Reading the interface of a minibinder against a SleB domain protein

The starting design is a helical minibinder of 68 residues that rests its second and third helices, and the loops beside them, against the cell wall hydrolase SleB domain-containing protein from Pseudomonas. All complexes here are computer models, and the binding outcomes drawn from them are predictions, not measurements.

Target sequence: MTATEKDRDILARTLWGEARGEGLAGQIAVAWTIRNRVEMDLHNDGKPDWWGEGYAGVCQKAWQFSCWNKNDPNFPFLSGAKPISAAQYAQAQQAALGVIDGKQPDPTGGATHYYATTMPKAPAWTARAKQTLKLGRHIFFKDVP

Starting binder sequence: SLLDEYDAAYDSTDPDAPARLIALSDDVVERLQDRGLIDEEMRQEMGGYPPASPEFRRAFRKYYPLLQ

The target's Trp63 lies at the center of the interface, surrounded by binder residues Ser25, Val28, Val29, Leu32, Ile38, Met42, Arg43 and Met46. On one flank, the binder's Ile22, Pro50 and Pro51 lean on target Trp50. On another, the end of helix 3 and the following loop meet target His113, Met119, Pro123 and Trp125. Each variant is made from the running best, initially this design, and compared with it.

The first variant, Gly48→Ala in helix 3, is predicted to stabilize the complex. The binder's backbone keeps its hydrogen bond to target His113, and the new methyl group packs against target Trp125, although binder Tyr49 loses its bond to that tryptophan's backbone. Alanine also favors a helix more than glycine does, so packing and helix stability may both contribute. Ala48 is carried forward.

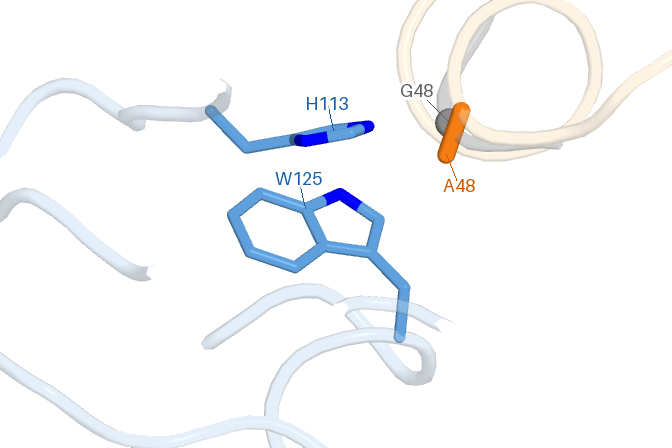
Gly48→Ala beside target His113 and Trp125, with the old residue in gray, the new side chain in orange and target residues in blue. Throughout, dashed lines are the polar contacts of just the one model drawn; the text follows the consensus of the predictions, so the two can differ.

With Val28→Leu in helix 2, computed binding holds about steady. Both side chains lie against target Trp63, and the extra carbon finds no new partner. Val28 stays.

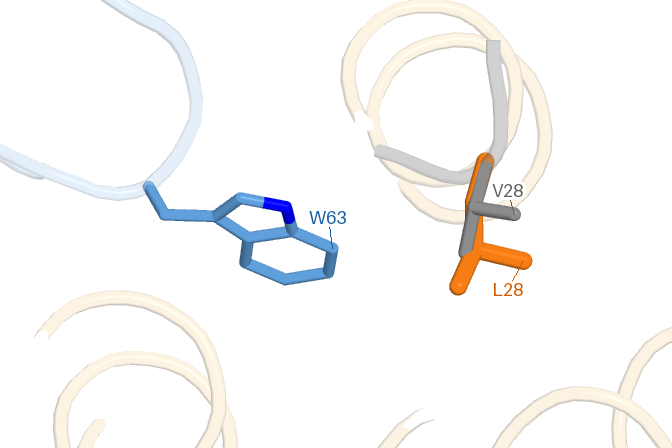
Val28→Leu next to target Trp63.

Ile22→Asp in helix 2 comes together with Tyr49→His in the loop after helix 3, and computed binding goes up. Position 22 trades packing on target Trp50 for a salt bridge to target Lys61, while binder Asp26 loses its own bridge to that lysine. Where Tyr49 packed on target Trp125, histidine only grazes the target's Trp50, Trp125, Val144 and Pro145. Binder Pro51 also slips off Trp50. A better placed negative charge could explain the gain, but the effects of the two changes cannot be separated. Both enter the running best.

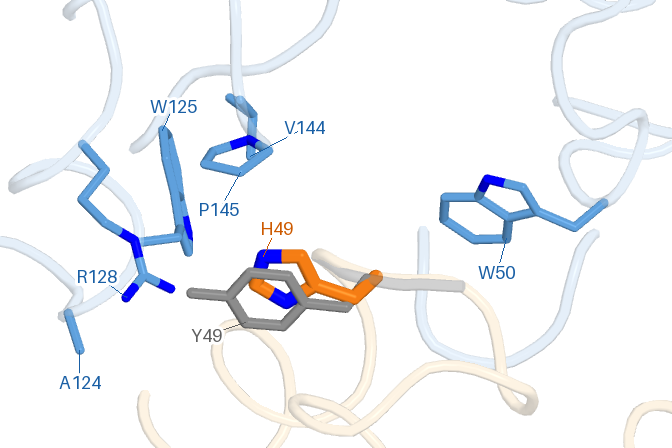
Tyr49→His among target Trp50, Ala124, Trp125, Arg128, Val144 and Pro145.

His49→Ile is predicted to destabilize the complex severely. Histidine makes only light contact here, yet with isoleucine the binder has no reliable modeled placement, so there are no new contacts to read. Possibly a wholly nonpolar side chain that branches next to the backbone suits this loop poorly. His49 is retained.

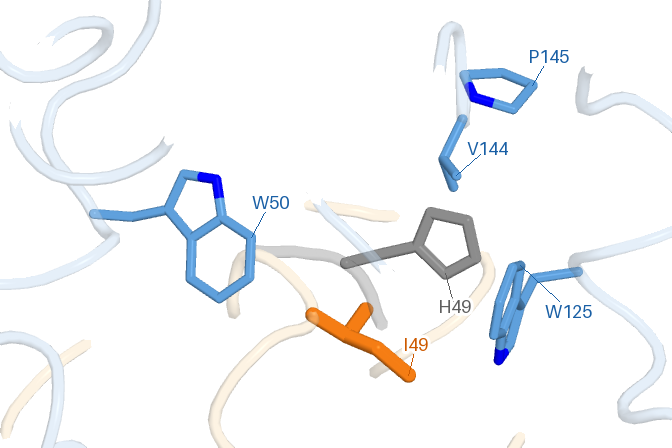
His49→Ile laid onto the earlier design's pose, near target Trp50, Trp125, Val144 and Pro145.

When Ser25→His in helix 2 is paired with Glu41→Met in helix 3, computed binding goes down sharply. His25 preserves serine's hydrogen bond to target Trp63 and adds packing on that residue and target Ala62. Met41 lies along target Met119, Lys121 and Pro123, where glutamate only brushed Met119. Binder Pro51 regains Trp50, but binder Val28 leaves Trp63, and binder Gln33 loses its hydrogen bond to the backbone of target Lys70. Those losses hint that helix 2 is displaced. Neither change is kept.

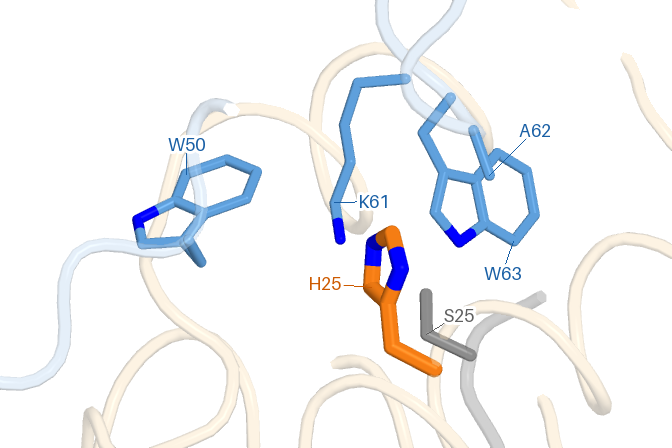
Ser25→His beside target Trp50, Lys61, Ala62 and Trp63.

The combination of Pro50→Ala in the loop and Phe56→Leu in helix 4 is predicted to destabilize the complex greatly, and no trustworthy binding arrangement emerges. In the running best, Pro50 packs on target Trp50 and Phe56 just reaches target Trp63. Proline stiffens a loop and sits well against aromatic rings, while phenylalanine may support the binder's own core. Either loss could matter, and both original residues remain.

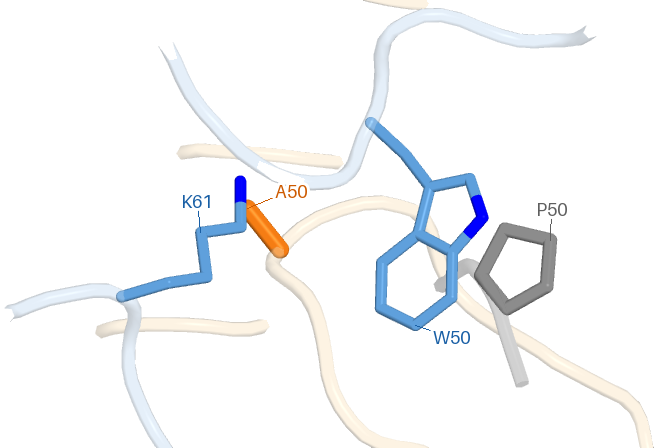
Pro50→Ala laid onto the earlier design's pose, near target Trp50 and Lys61.

Glu41→Met on its own leaves computed binding essentially level. Methionine again extends a faint touch on target Met119 into packing on Met119, Lys121 and Pro123, so added contact need not mean added stability. This result also points to His25, alone or in combination with Met41, as the source of the earlier drop. Glu41 stays.

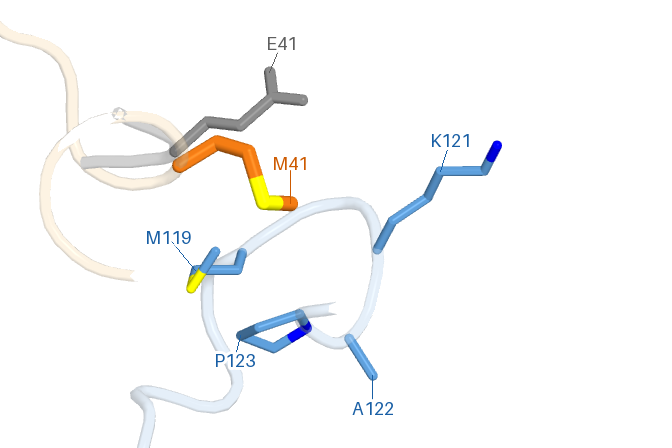
Glu41→Met along target Met119, Lys121, Ala122 and Pro123.

Computed binding goes up with Val29→His in helix 2. Histidine packs on target Ala62 and Trp63 as valine did, and also forms a hydrogen bond to target Asn69. A flat ring with polar nitrogens plausibly suits this border between aromatic and polar surface. Elsewhere in the binder, Ser25 gains a backbone hydrogen bond to Trp63 and Pro51 returns to Trp50, while Val28 loses its packing on Trp63. His29 joins the running best.

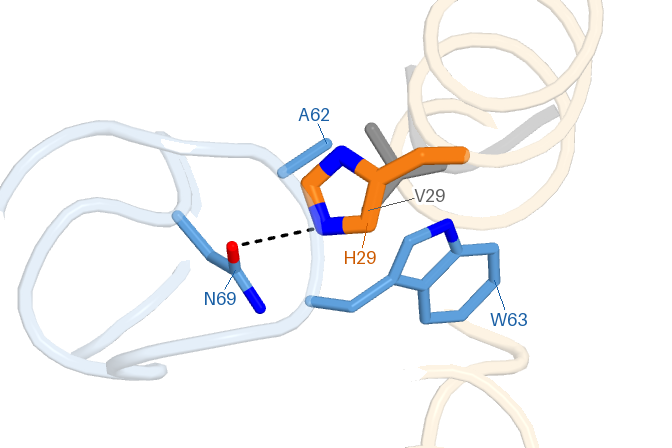
Val29→His with target Ala62, Trp63 and Asn69.

Glu30→Trp in helix 2 with Gly47→Thr in helix 3 is predicted to destabilize the complex by a wide margin. Glu30 only skimmed target Lys70, and tryptophan finds no lasting partner. Thr47 packs on target Trp63 and hydrogen bonds to target Gln64, which glycine bound through its backbone. Binder Gln44 even gains a bond to the backbone of target Tyr114. These contacts do not explain the drop. Strain from replacing a closely fitted glycine is one possibility, and an exposed tryptophan is another. Both changes are discarded.

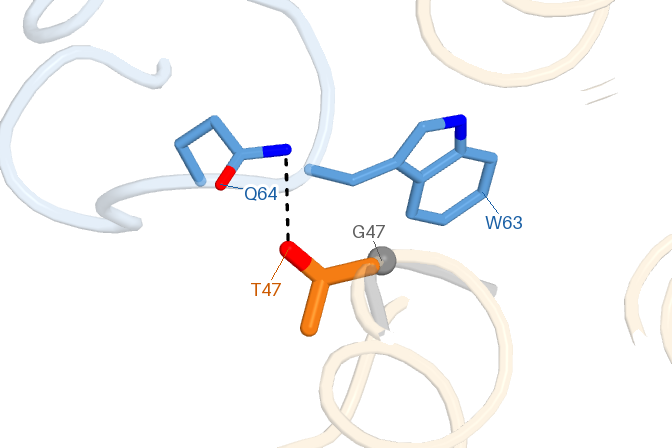
Gly47→Thr beside target Trp63 and Gln64.

Making Glu40→Gln in the loop before helix 3 and Arg43→Lys within that helix has no clear effect on computed binding. Gln40 rests on target Met119 as glutamate did. Lys43 keeps arginine's packing on target Trp63 and its hydrogen bond to the backbone of target Gln64, but loses the bond to the Trp63 backbone and the contact with target Ser66. Binder Glu30 picks up a salt bridge to target Lys70. The running best is unchanged.

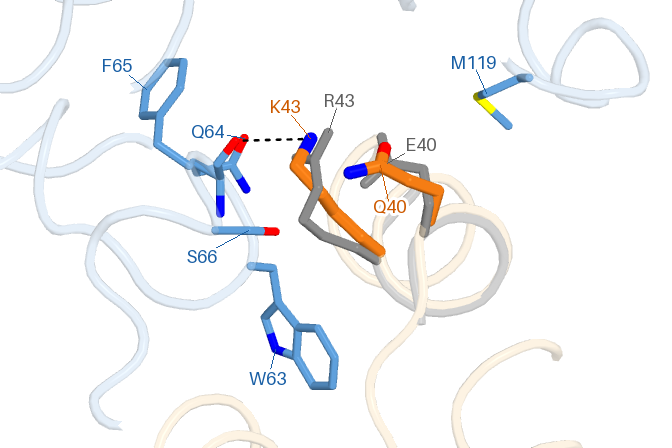
Arg43→Lys and Glu40→Gln with target Trp63, Gln64, Phe65, Ser66 and Met119.

Glu30→Asn together with His49→Ser is predicted to leave the complex about as stable as before. Asn30 gives up glutamate's slight touch on target Lys70. In the current running best, His49 hydrogen bonds to the backbone of target Pro145, and serine does the same. Position 49 thus seems not to need a ring, and the tolerated tyrosine, histidine and serine all have a polar group that isoleucine lacks. Neither change is adopted.

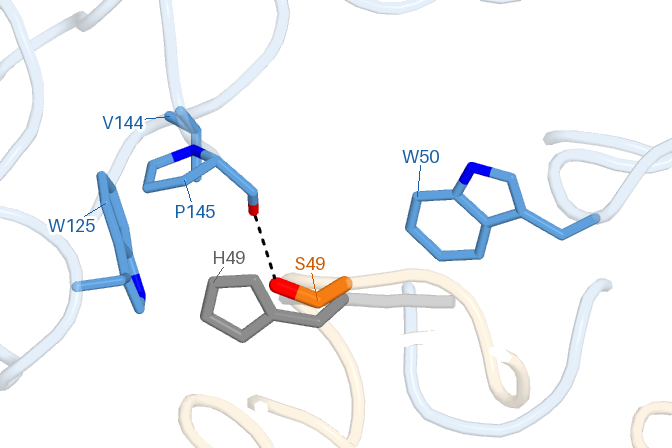
His49→Ser near target Trp50, Trp125, Val144 and Pro145.

For Glu30→Gln with Ile38→Leu, computed binding hardly moves. Gln30 stays at the fringe of target Lys70, and Leu38, in the loop between helices 2 and 3, covers target Trp63 as isoleucine did. Binder Arg43 adds packing on target Gln64. Either aliphatic shape appears to serve at position 38, and the running best stands.

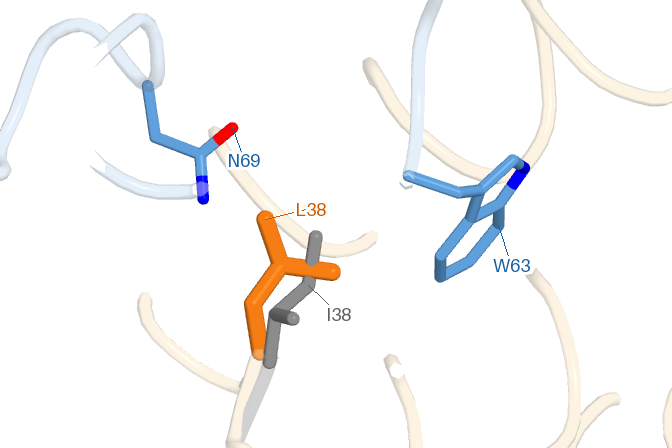
Ile38→Leu near target Trp63 and Asn69.

Arg43→His and Ala48→Phe, both in helix 3, together send computed binding steeply down. His43 retains arginine's contacts with target Trp63 and Ser66 but loses the bond to the backbone of target Gln64. Phe48 keeps the backbone bond to target His113 and spreads its packing from Trp125 to His113 and Pro123. Binder Asp26 and Leu32 regain target Lys61 and Trp63, respectively. However, binder Glu40 leaves target Met119, and binder Gln44 loses both its packing on Pro123 and its hydrogen bond to Trp125. The phenyl ring may be crowding out its neighbors, though His43 could share the responsibility. The pair is set aside.

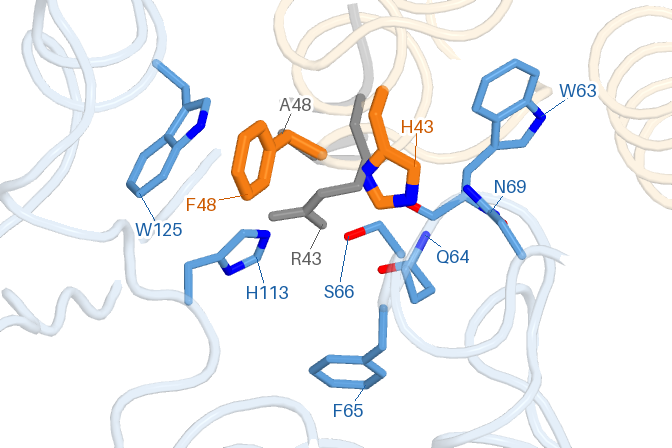
Arg43→His and Ala48→Phe with target Trp63, Gln64, Phe65, Ser66, Asn69, His113 and Trp125.

By itself, Ala48→Trp is predicted to destabilize the complex strongly. Tryptophan packs on target Trp125, as alanine did, but the backbone hydrogen bond to target His113 disappears. Taken with the glycine and phenylalanine results, this suggests a space that rewards a methyl group and accommodates a large ring poorly. Ala48 remains.

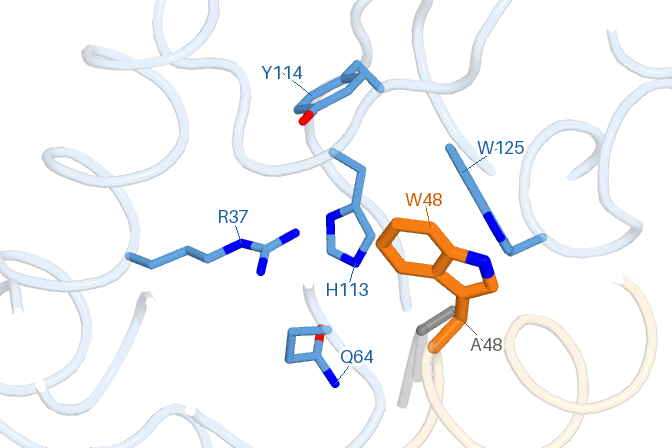
Ala48→Trp among target Arg37, Gln64, His113, Tyr114 and Trp125.

Gln33→Leu in helix 2 brings no appreciable shift in computed binding. Glutamine packs on target Asn69 and Lys70 and hydrogen bonds to the Lys70 backbone. Leucine cannot make that bond and settles against target Asn69 and Asn71, while binder Arg43 loses touch with target Ser66. The hydrogen bond appears dispensable when packing remains. Gln33 is kept.

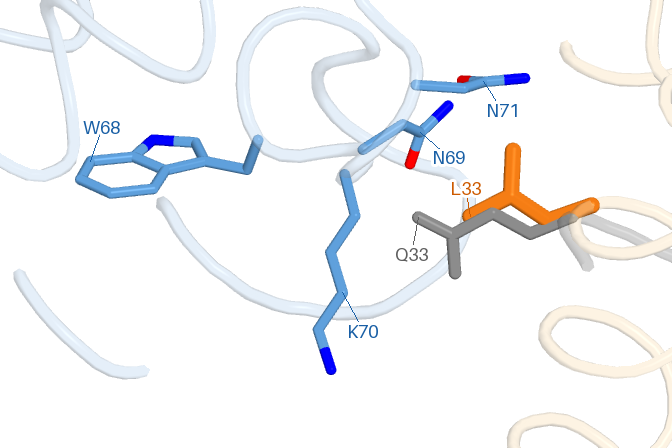
Gln33→Leu beside target Trp68, Asn69, Lys70 and Asn71.

Ser25→Met is predicted neither to stabilize nor to destabilize the complex noticeably. Serine's side-chain hydrogen bond to target Trp63 gives way to packing on target Trp50 and Trp63, the backbone bond persists, and binder Leu32 regains Trp63. Size alone is therefore unlikely to explain the His25 variant, since a flexible chain may fit where a rigid ring does not. Ser25 stays.

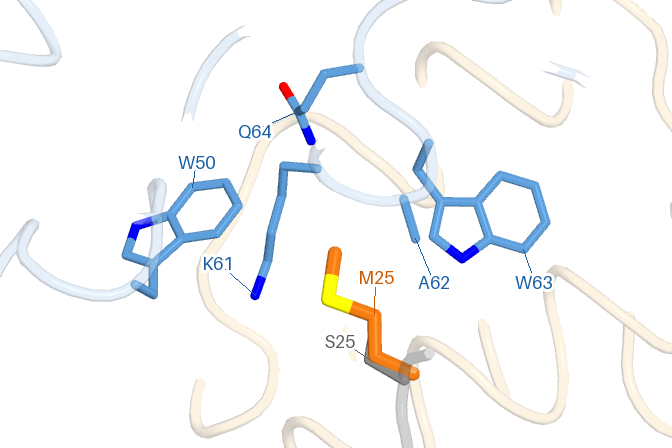
Ser25→Met among target Trp50, Lys61, Ala62, Trp63 and Gln64.

With Asp22→Glu, computed binding is much the same. The longer acid still forms the salt bridge to target Lys61, and binder Glu30 gains one to target Lys70. Lysine's flexibility probably lets it meet either length of side chain. Asp22 is retained.

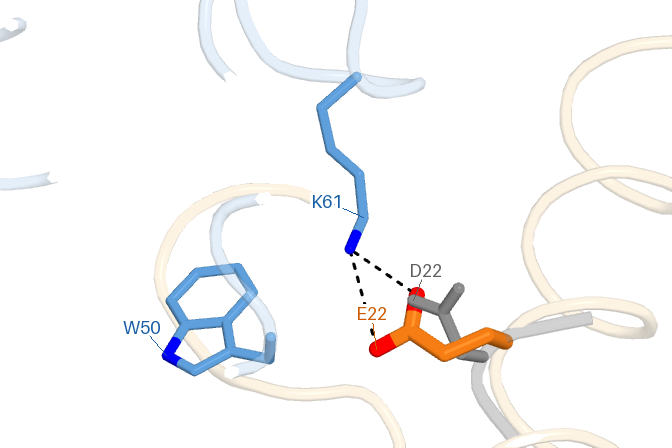
Asp22→Glu near target Trp50 and Lys61.

Arg43→Lys alone also leaves predicted stability about where it was. Lysine packs on target Trp63 and Gln64 and bonds to the Gln64 backbone, giving up arginine's bond to the Trp63 backbone and its contact with target Ser66. A long chain with a positive tip seems sufficient here. Arg43 stays.

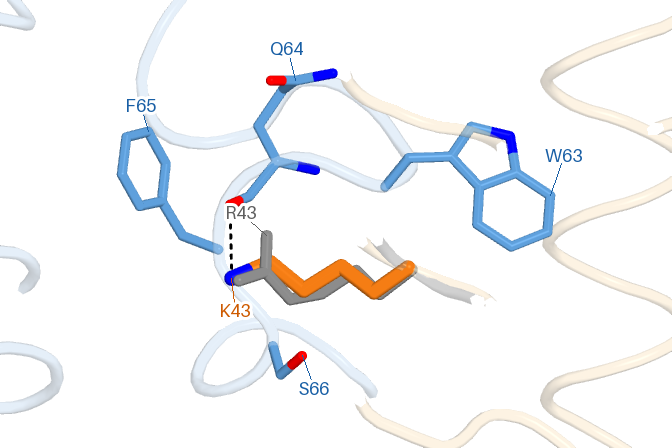
Arg43→Lys with target Trp63, Gln64, Phe65 and Ser66.

The best design overall is the one reached with Val29→His, which also carries Gly48→Ala, Ile22→Asp and Tyr49→His. Its computed binding is far above that of the starting design, and its interface is modeled with confidence.

Final binder sequence: SLLDEYDAAYDSTDPDAPARLDALSDDVHERLQDRGLIDEEMRQEMGAHPPASPEFRRAFRKYYPLLQ

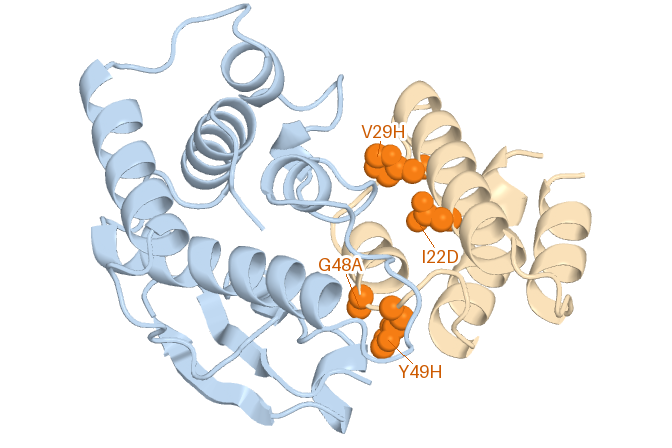
The whole final complex, with the target in pale blue, the binder in pale orange and side chains that differ from the start as orange spheres.

The predictions favor a binder that encloses target Trp63 with hydrophobic side chains at positions 38, 42 and 46, a long basic residue at 43, serine or methionine at 25, and a histidine at 29 that also reaches target Asn69. They favor alanine at 48, against target Trp125 and with its backbone bonded to target His113, supported by binder Gln44. An acid at 22 facing target Lys61 and histidine or serine at 49 facing target Pro145 go well together. Binder positions 28, 30, 33, 40 and 41 accept some substitutions without predicted gain.

The clearest things to avoid, by these predictions, are a bulky aromatic residue at 48 and isoleucine at 49, with histidine at 25 also suspect. It is prudent to keep binder Gly47 against target Gln64, Pro50 against target Trp50, and Phe56, although each was replaced only alongside another change. Across this surface, the models favor close fit and intact backbone hydrogen bonds over simply touching more of the target.